Interviewer: The binder covers a patch of helix, loop and strand on an AlpA family phage regulatory protein from Bradyrhizobium.

The target sequence is: MLEMDDTRKGPRRMLRIEQVLELVPVGRTTLMRMIERKEFPSGHFISPNKRVWYEDEIELWQGSLPAESRRKKSAQRRAKAGQLR

The starting antibody Fv is: VH: DVQLQESGPSLVKPSQTLSLTCSVTGDSDTSGSSSWIRKFPGNRLEYMGYVFNRAYLHYNPSLKSRISITRDTSKNQYYLDLNSVTTEDTATYYCANGGLKYWGQGTLVTVSA VL: DIVLTQSPATLSVTPGNSVSLSCRASQSISDLLHWYQQKSHESPRLLIKAASTLESGIPSRFSGSGSGTDFTLSINSVETEDFGMYFCQQDRGHGDTFGGGTKLEIK

What does that surface offer?

Designer: A charged stretch from E36 to E39, a strand bearing H44 and F45, and a hydrophobic patch around P41, L60, W61 and L65. All structures and binding effects here are computed predictions, not laboratory findings. Target residues have no prefix, H: and L: mark the heavy and light chains, and numbering is sequential along each.

Interviewer: The first trial combines H:D29Y, H:S33T and H:G99S. What do the original residues touch?

Designer: H:D29 grazes R71, H:S33 lies against K38 and hydrogen-bonds to its backbone, and H:G99 shares a backbone hydrogen bond with R37. Predicted affinity falls sharply, and no reliable binding position emerges. Added bulk may disturb those backbone bonds, but no single substitution can be blamed.

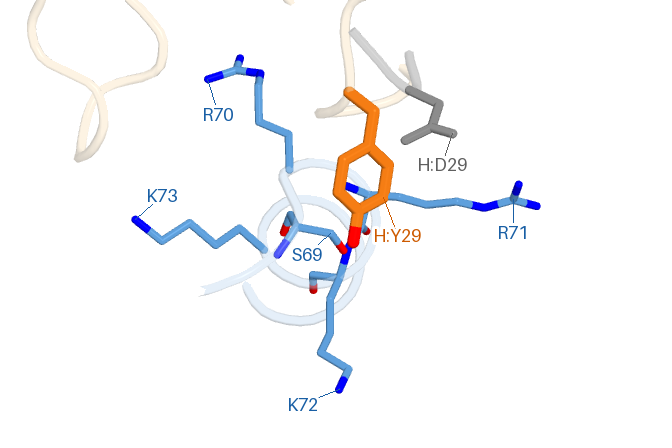
H:D29Y overlaid on the earlier pose near R70 and R71, with the old side chain gray, the new one orange and target residues blue. The close-ups each come from a single predicted structure, whose polar contacts are dashed; the text goes by what most predictions agree on, which may be fewer bonds.

Interviewer: What about H:N53G with H:R54E?

Designer: H:N53 rests on S64 and P66, bonding to the S64 backbone, while H:R54 brushes S64 and L65. The pair is expected to help and becomes the baseline. H:G53 retains only light contact, but H:E54 and H:Y56 now hydrogen-bond to S64 through their backbones. Glycine may let this CDR-H2 loop settle differently.

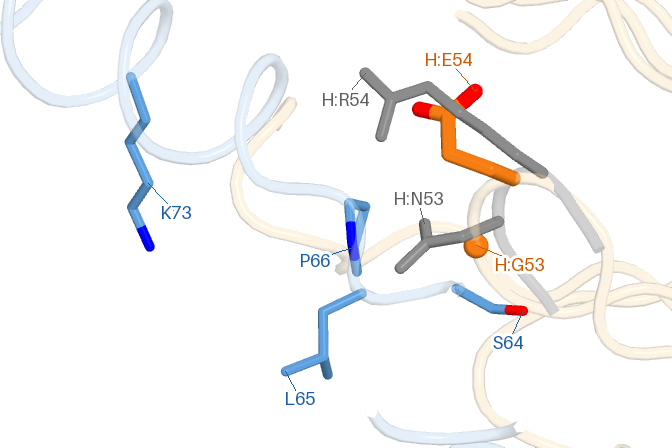
H:N53G and H:R54E beside S64, L65 and P66.

Interviewer: And H:D29Y alone?

Designer: H:D29 has no persistent contact in this baseline. Predicted affinity is essentially unchanged, so the substitution is dropped. The tyrosine grazes R71, the pose shifts, and H:D27 gains a salt bridge with R77. This suggests that the first trial's trouble lies with its other substitutions.

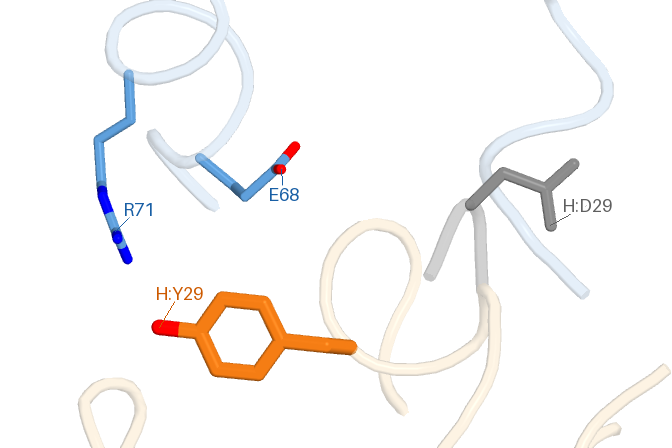
H:D29Y near E68 and R71, with the old binder overlaid on the new pose.

Interviewer: Next, H:F52W and H:G99P?

Designer: H:F52 nestles against E39, W61 and L65, and H:G99 makes the backbone bond to R37. This variant is predicted to bind far more weakly, with no dependable pose. Tryptophan may be too large, or proline, which lacks an amide hydrogen and restricts the backbone, may spoil the R37 bond.

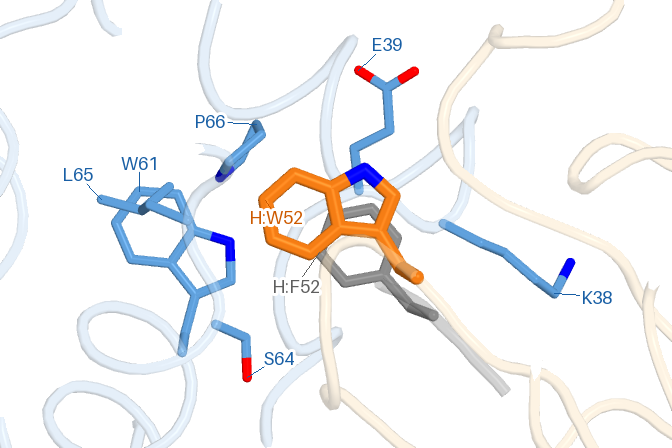
H:F52W among E39, W61 and L65.

Interviewer: How do H:A55W, L:R92F and L:D96Q fare?

Designer: H:A55 skims S64, L:R92 lies on F45 and bonds to the P48 backbone, and L:D96 forms a salt bridge with K38. Together they are expected to hurt badly, and the model cannot place the binder with confidence. Lost charge pairing and crowding near S64 are both plausible causes.

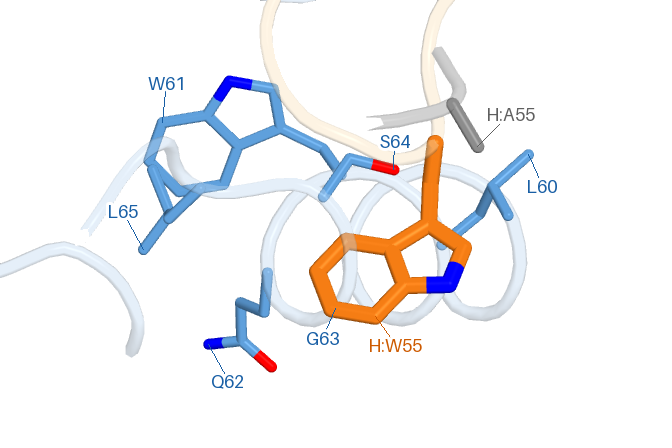
H:A55W overlaid on the earlier pose near W61 and S64.

Interviewer: What if H:A55G is the only substitution?

Designer: From the alanine's light touch on S64, predicted affinity rises, and the glycine joins the baseline. It still only skims S64, so contacts don't explain the gain. Glycine may simply suit the loop's turn.

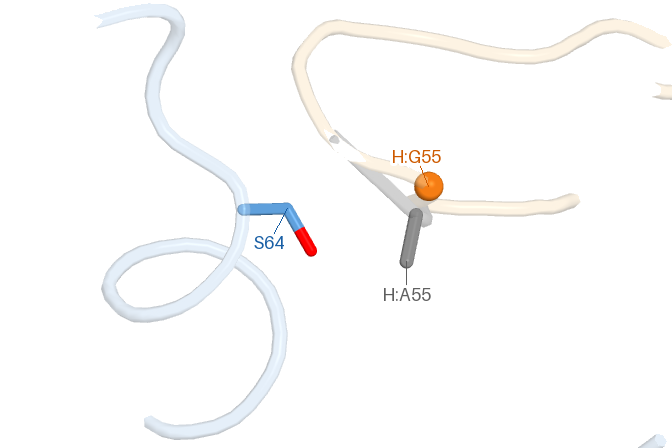
H:A55G next to S64.

Interviewer: Then H:Y56R, H:L57I and L:D96G?

Designer: H:Y56 covers P41, L60 and W61 and bonds to S64, H:L57 has no regular partner, and L:D96 pairs with K38. Predicted affinity falls steeply, leaving no credible pose. Arginine probably suits the hydrophobic patch poorly, and glycine offers K38 no charge.

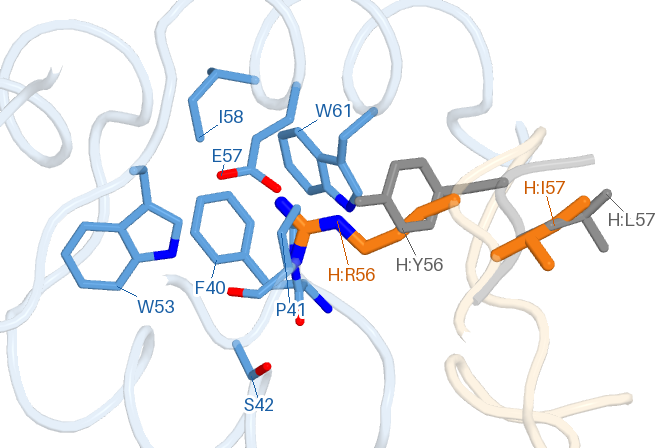
H:Y56R and H:L57I overlaid on the earlier pose near P41, E57 and W61.

Interviewer: Take L:D91N, L:R92T and L:D96F, all in CDR-L3.

Designer: L:D91 grazes K38, and L:D96 forms the salt bridge. L:R92 rests on F45 and bonds to the backbones of S47 and P48. The trio is predicted to bind much more weakly, and its placement is uncertain. Removing both acids near K38 is a likely cause, though threonine could also cover F45 less well.

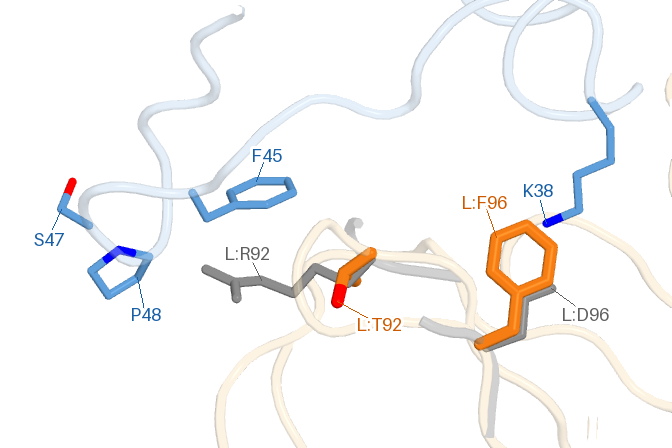
L:R92T and L:D96F overlaid on the earlier pose near K38, F45 and P48.

Interviewer: What does L:H94Q do?

Designer: The histidine makes only glancing contact with F45. Predicted affinity holds level, and the baseline stays. Glutamine adds a hydrogen bond to H44, perhaps worth little more than the bond to water it would replace.

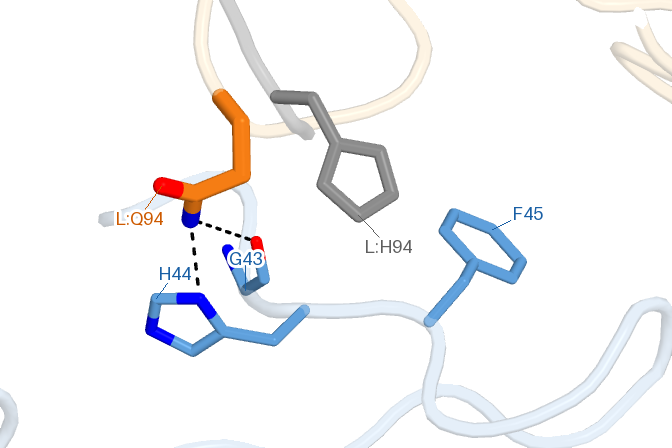
L:H94Q beside G43, H44 and F45.

Interviewer: And H:S34V with H:Y56L?

Designer: H:S34 has no lasting target contact, while H:Y56 spans P41, L60 and W61 and bonds to S64. The pair is expected to make little difference and is not kept. The valine stays clear of the target. Leucine loses P41 and the S64 bond but holds L60 and W61, suggesting that hydrophobic cover matters more than the ring.

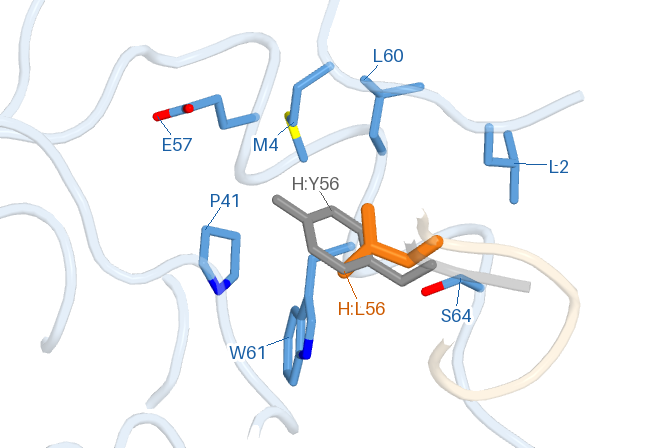
H:Y56L facing P41, L60 and W61.

Interviewer: What happens with L:D96Y by itself?

Designer: The aspartate is the salt-bridge partner of K38. Replacing it is expected to hurt severely, and no trustworthy pose remains. Here one substitution is responsible. Tyrosine's bulk may contribute, but lost negative charge is what it shares with the glutamine, glycine and phenylalanine variants.

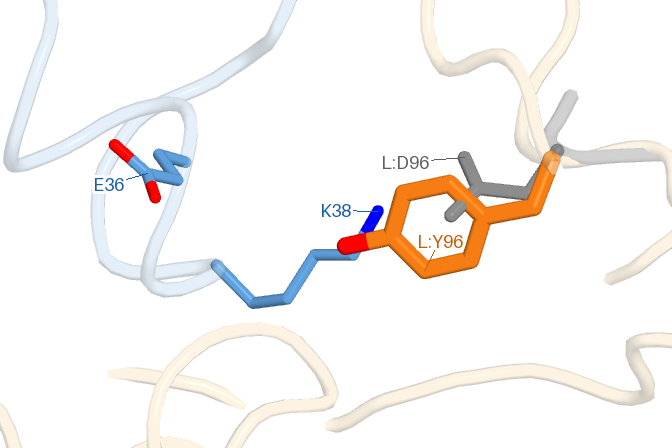
L:D96Y overlaid on the earlier pose near E36 and K38.

Interviewer: Consider H:G98N, L:R92Y and L:G93T.

Designer: H:G98 brushes E36 and R37, and L:G93 brushes S42 and G43. L:R92 contacts F45 and the S47 and P48 backbones. The variant is predicted to bind about as tightly as the baseline, which stands. The asparagine and threonine remain marginal. Tyrosine gives up the hydrogen bonds but stays on F45, where aromatic contact may compensate.

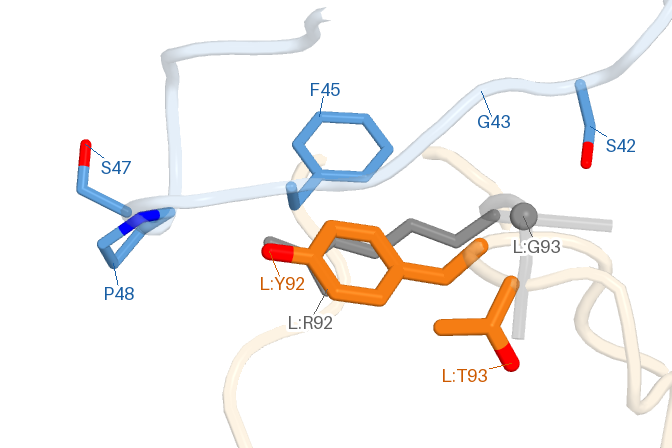
L:R92Y and L:G93T near S42, F45 and P48.

Interviewer: How about H:S28D and H:Y56N?

Designer: H:S28 makes no consistent contact, and H:Y56 covers the hydrophobic patch. Predicted affinity falls a long way. The pose moves, the aspartate finds no partner, and the asparagine only skims L60, W61 and S64. Compared with leucine, it is probably too polar and short for this site.

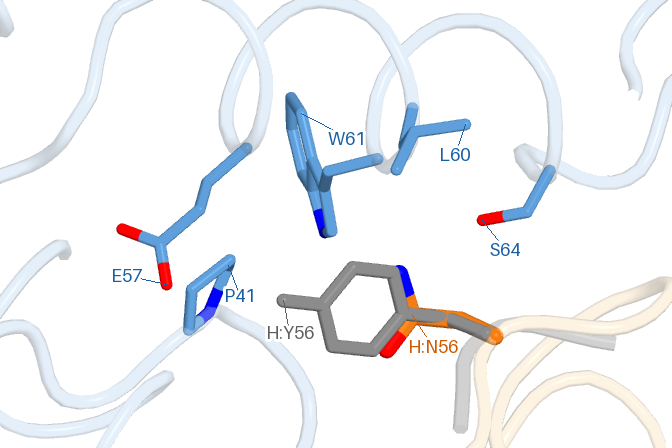
H:Y56N opposite P41, L60 and W61.

Interviewer: What comes of H:S31A, L:S30N and L:R92Y?

Designer: H:S31 grazes E39, L:S30 has no stable partner, and L:R92 contacts F45, S47 and P48. This set is predicted to bind more tightly and becomes the baseline. H:A31 sits against P66, L:Y92 lies on F45, and L:N30 bonds to the P48 backbone. The asparagine may make up for the arginine's lost bond, although the credit is shared.

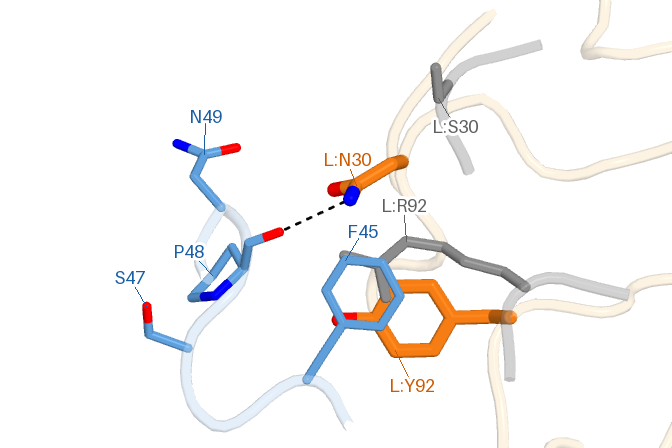
L:R92Y and L:S30N beside F45, S47 and P48.

Interviewer: And H:G32K, L:H94Q and L:D96E?

Designer: H:G32 lightly touches E39, L:H94 now has no steady partner, and L:D96 pairs with K38. Predicted affinity rises, and the substitutions are kept. H:K32 lies against E39, a favorable charge match, though no salt bridge appears. L:Q94 rests on H44 and bonds to S42 and the G43 backbone. L:E96 preserves the K38 bridge. Since L:H94Q alone was neutral earlier, the gain may come from its companions or the combination.

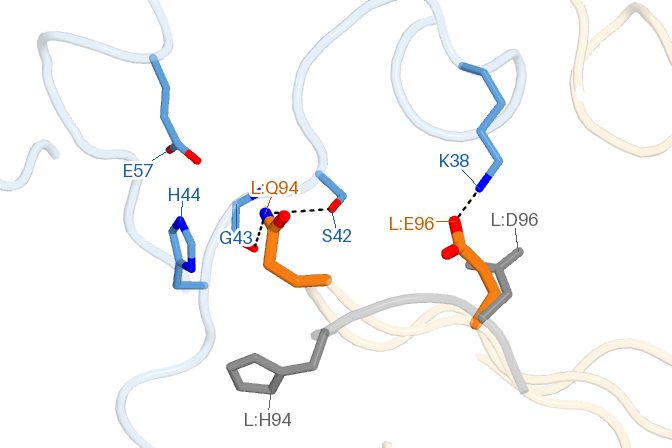
L:H94Q and L:D96E near K38, S42, G43 and H44.

Interviewer: Which design is best overall?

Designer: That last one, which is predicted to bind far more tightly than the start, with a confidently modelled interface. It carries H:S31A, H:G32K, H:N53G, H:R54E, H:A55G, L:S30N, L:R92Y, L:H94Q and L:D96E.

Its sequence is: VH: DVQLQESGPSLVKPSQTLSLTCSVTGDSDTAKSSSWIRKFPGNRLEYMGYVFGEGYLHYNPSLKSRISITRDTSKNQYYLDLNSVTTEDTATYYCANGGLKYWGQGTLVTVSA VL: DIVLTQSPATLSVTPGNSVSLSCRASQSINDLLHWYQQKSHESPRLLIKAASTLESGIPSRFSGSGSGTDFTLSINSVETEDFGMYFCQQDYGQGETFGGGTKLEIK

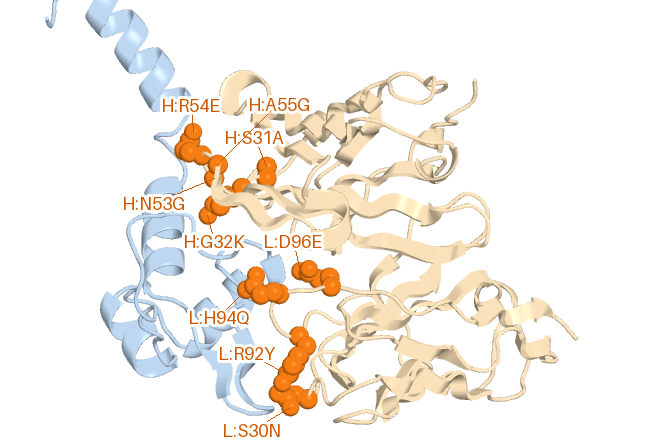
The final complex, with the target pale blue, the binder pale orange and the changed side chains as orange spheres.

Interviewer: So what does this target want from a binder?

Designer: The predictions favor an acid, aspartate or glutamate, at L:96 to meet K38, which H:S33, H:Y47 and H:Y50 also surround. L:K49 pairs with E36. The patch around W61 favors hydrophobic side chains, with phenylalanine at H:52 and tyrosine, or apparently leucine, at H:56. Glycine at H:55, and probably H:53, suits the loop bonding to S64. F45 accepts arginine or tyrosine at L:92, and the best design has amides at L:30 and L:94 reaching nearby backbone.

The predictions argue against a neutral residue at L:96 and against asparagine or arginine at H:56. They also suggest leaving H:S33, H:F52 and H:G99 alone, though that evidence comes only from combined substitutions.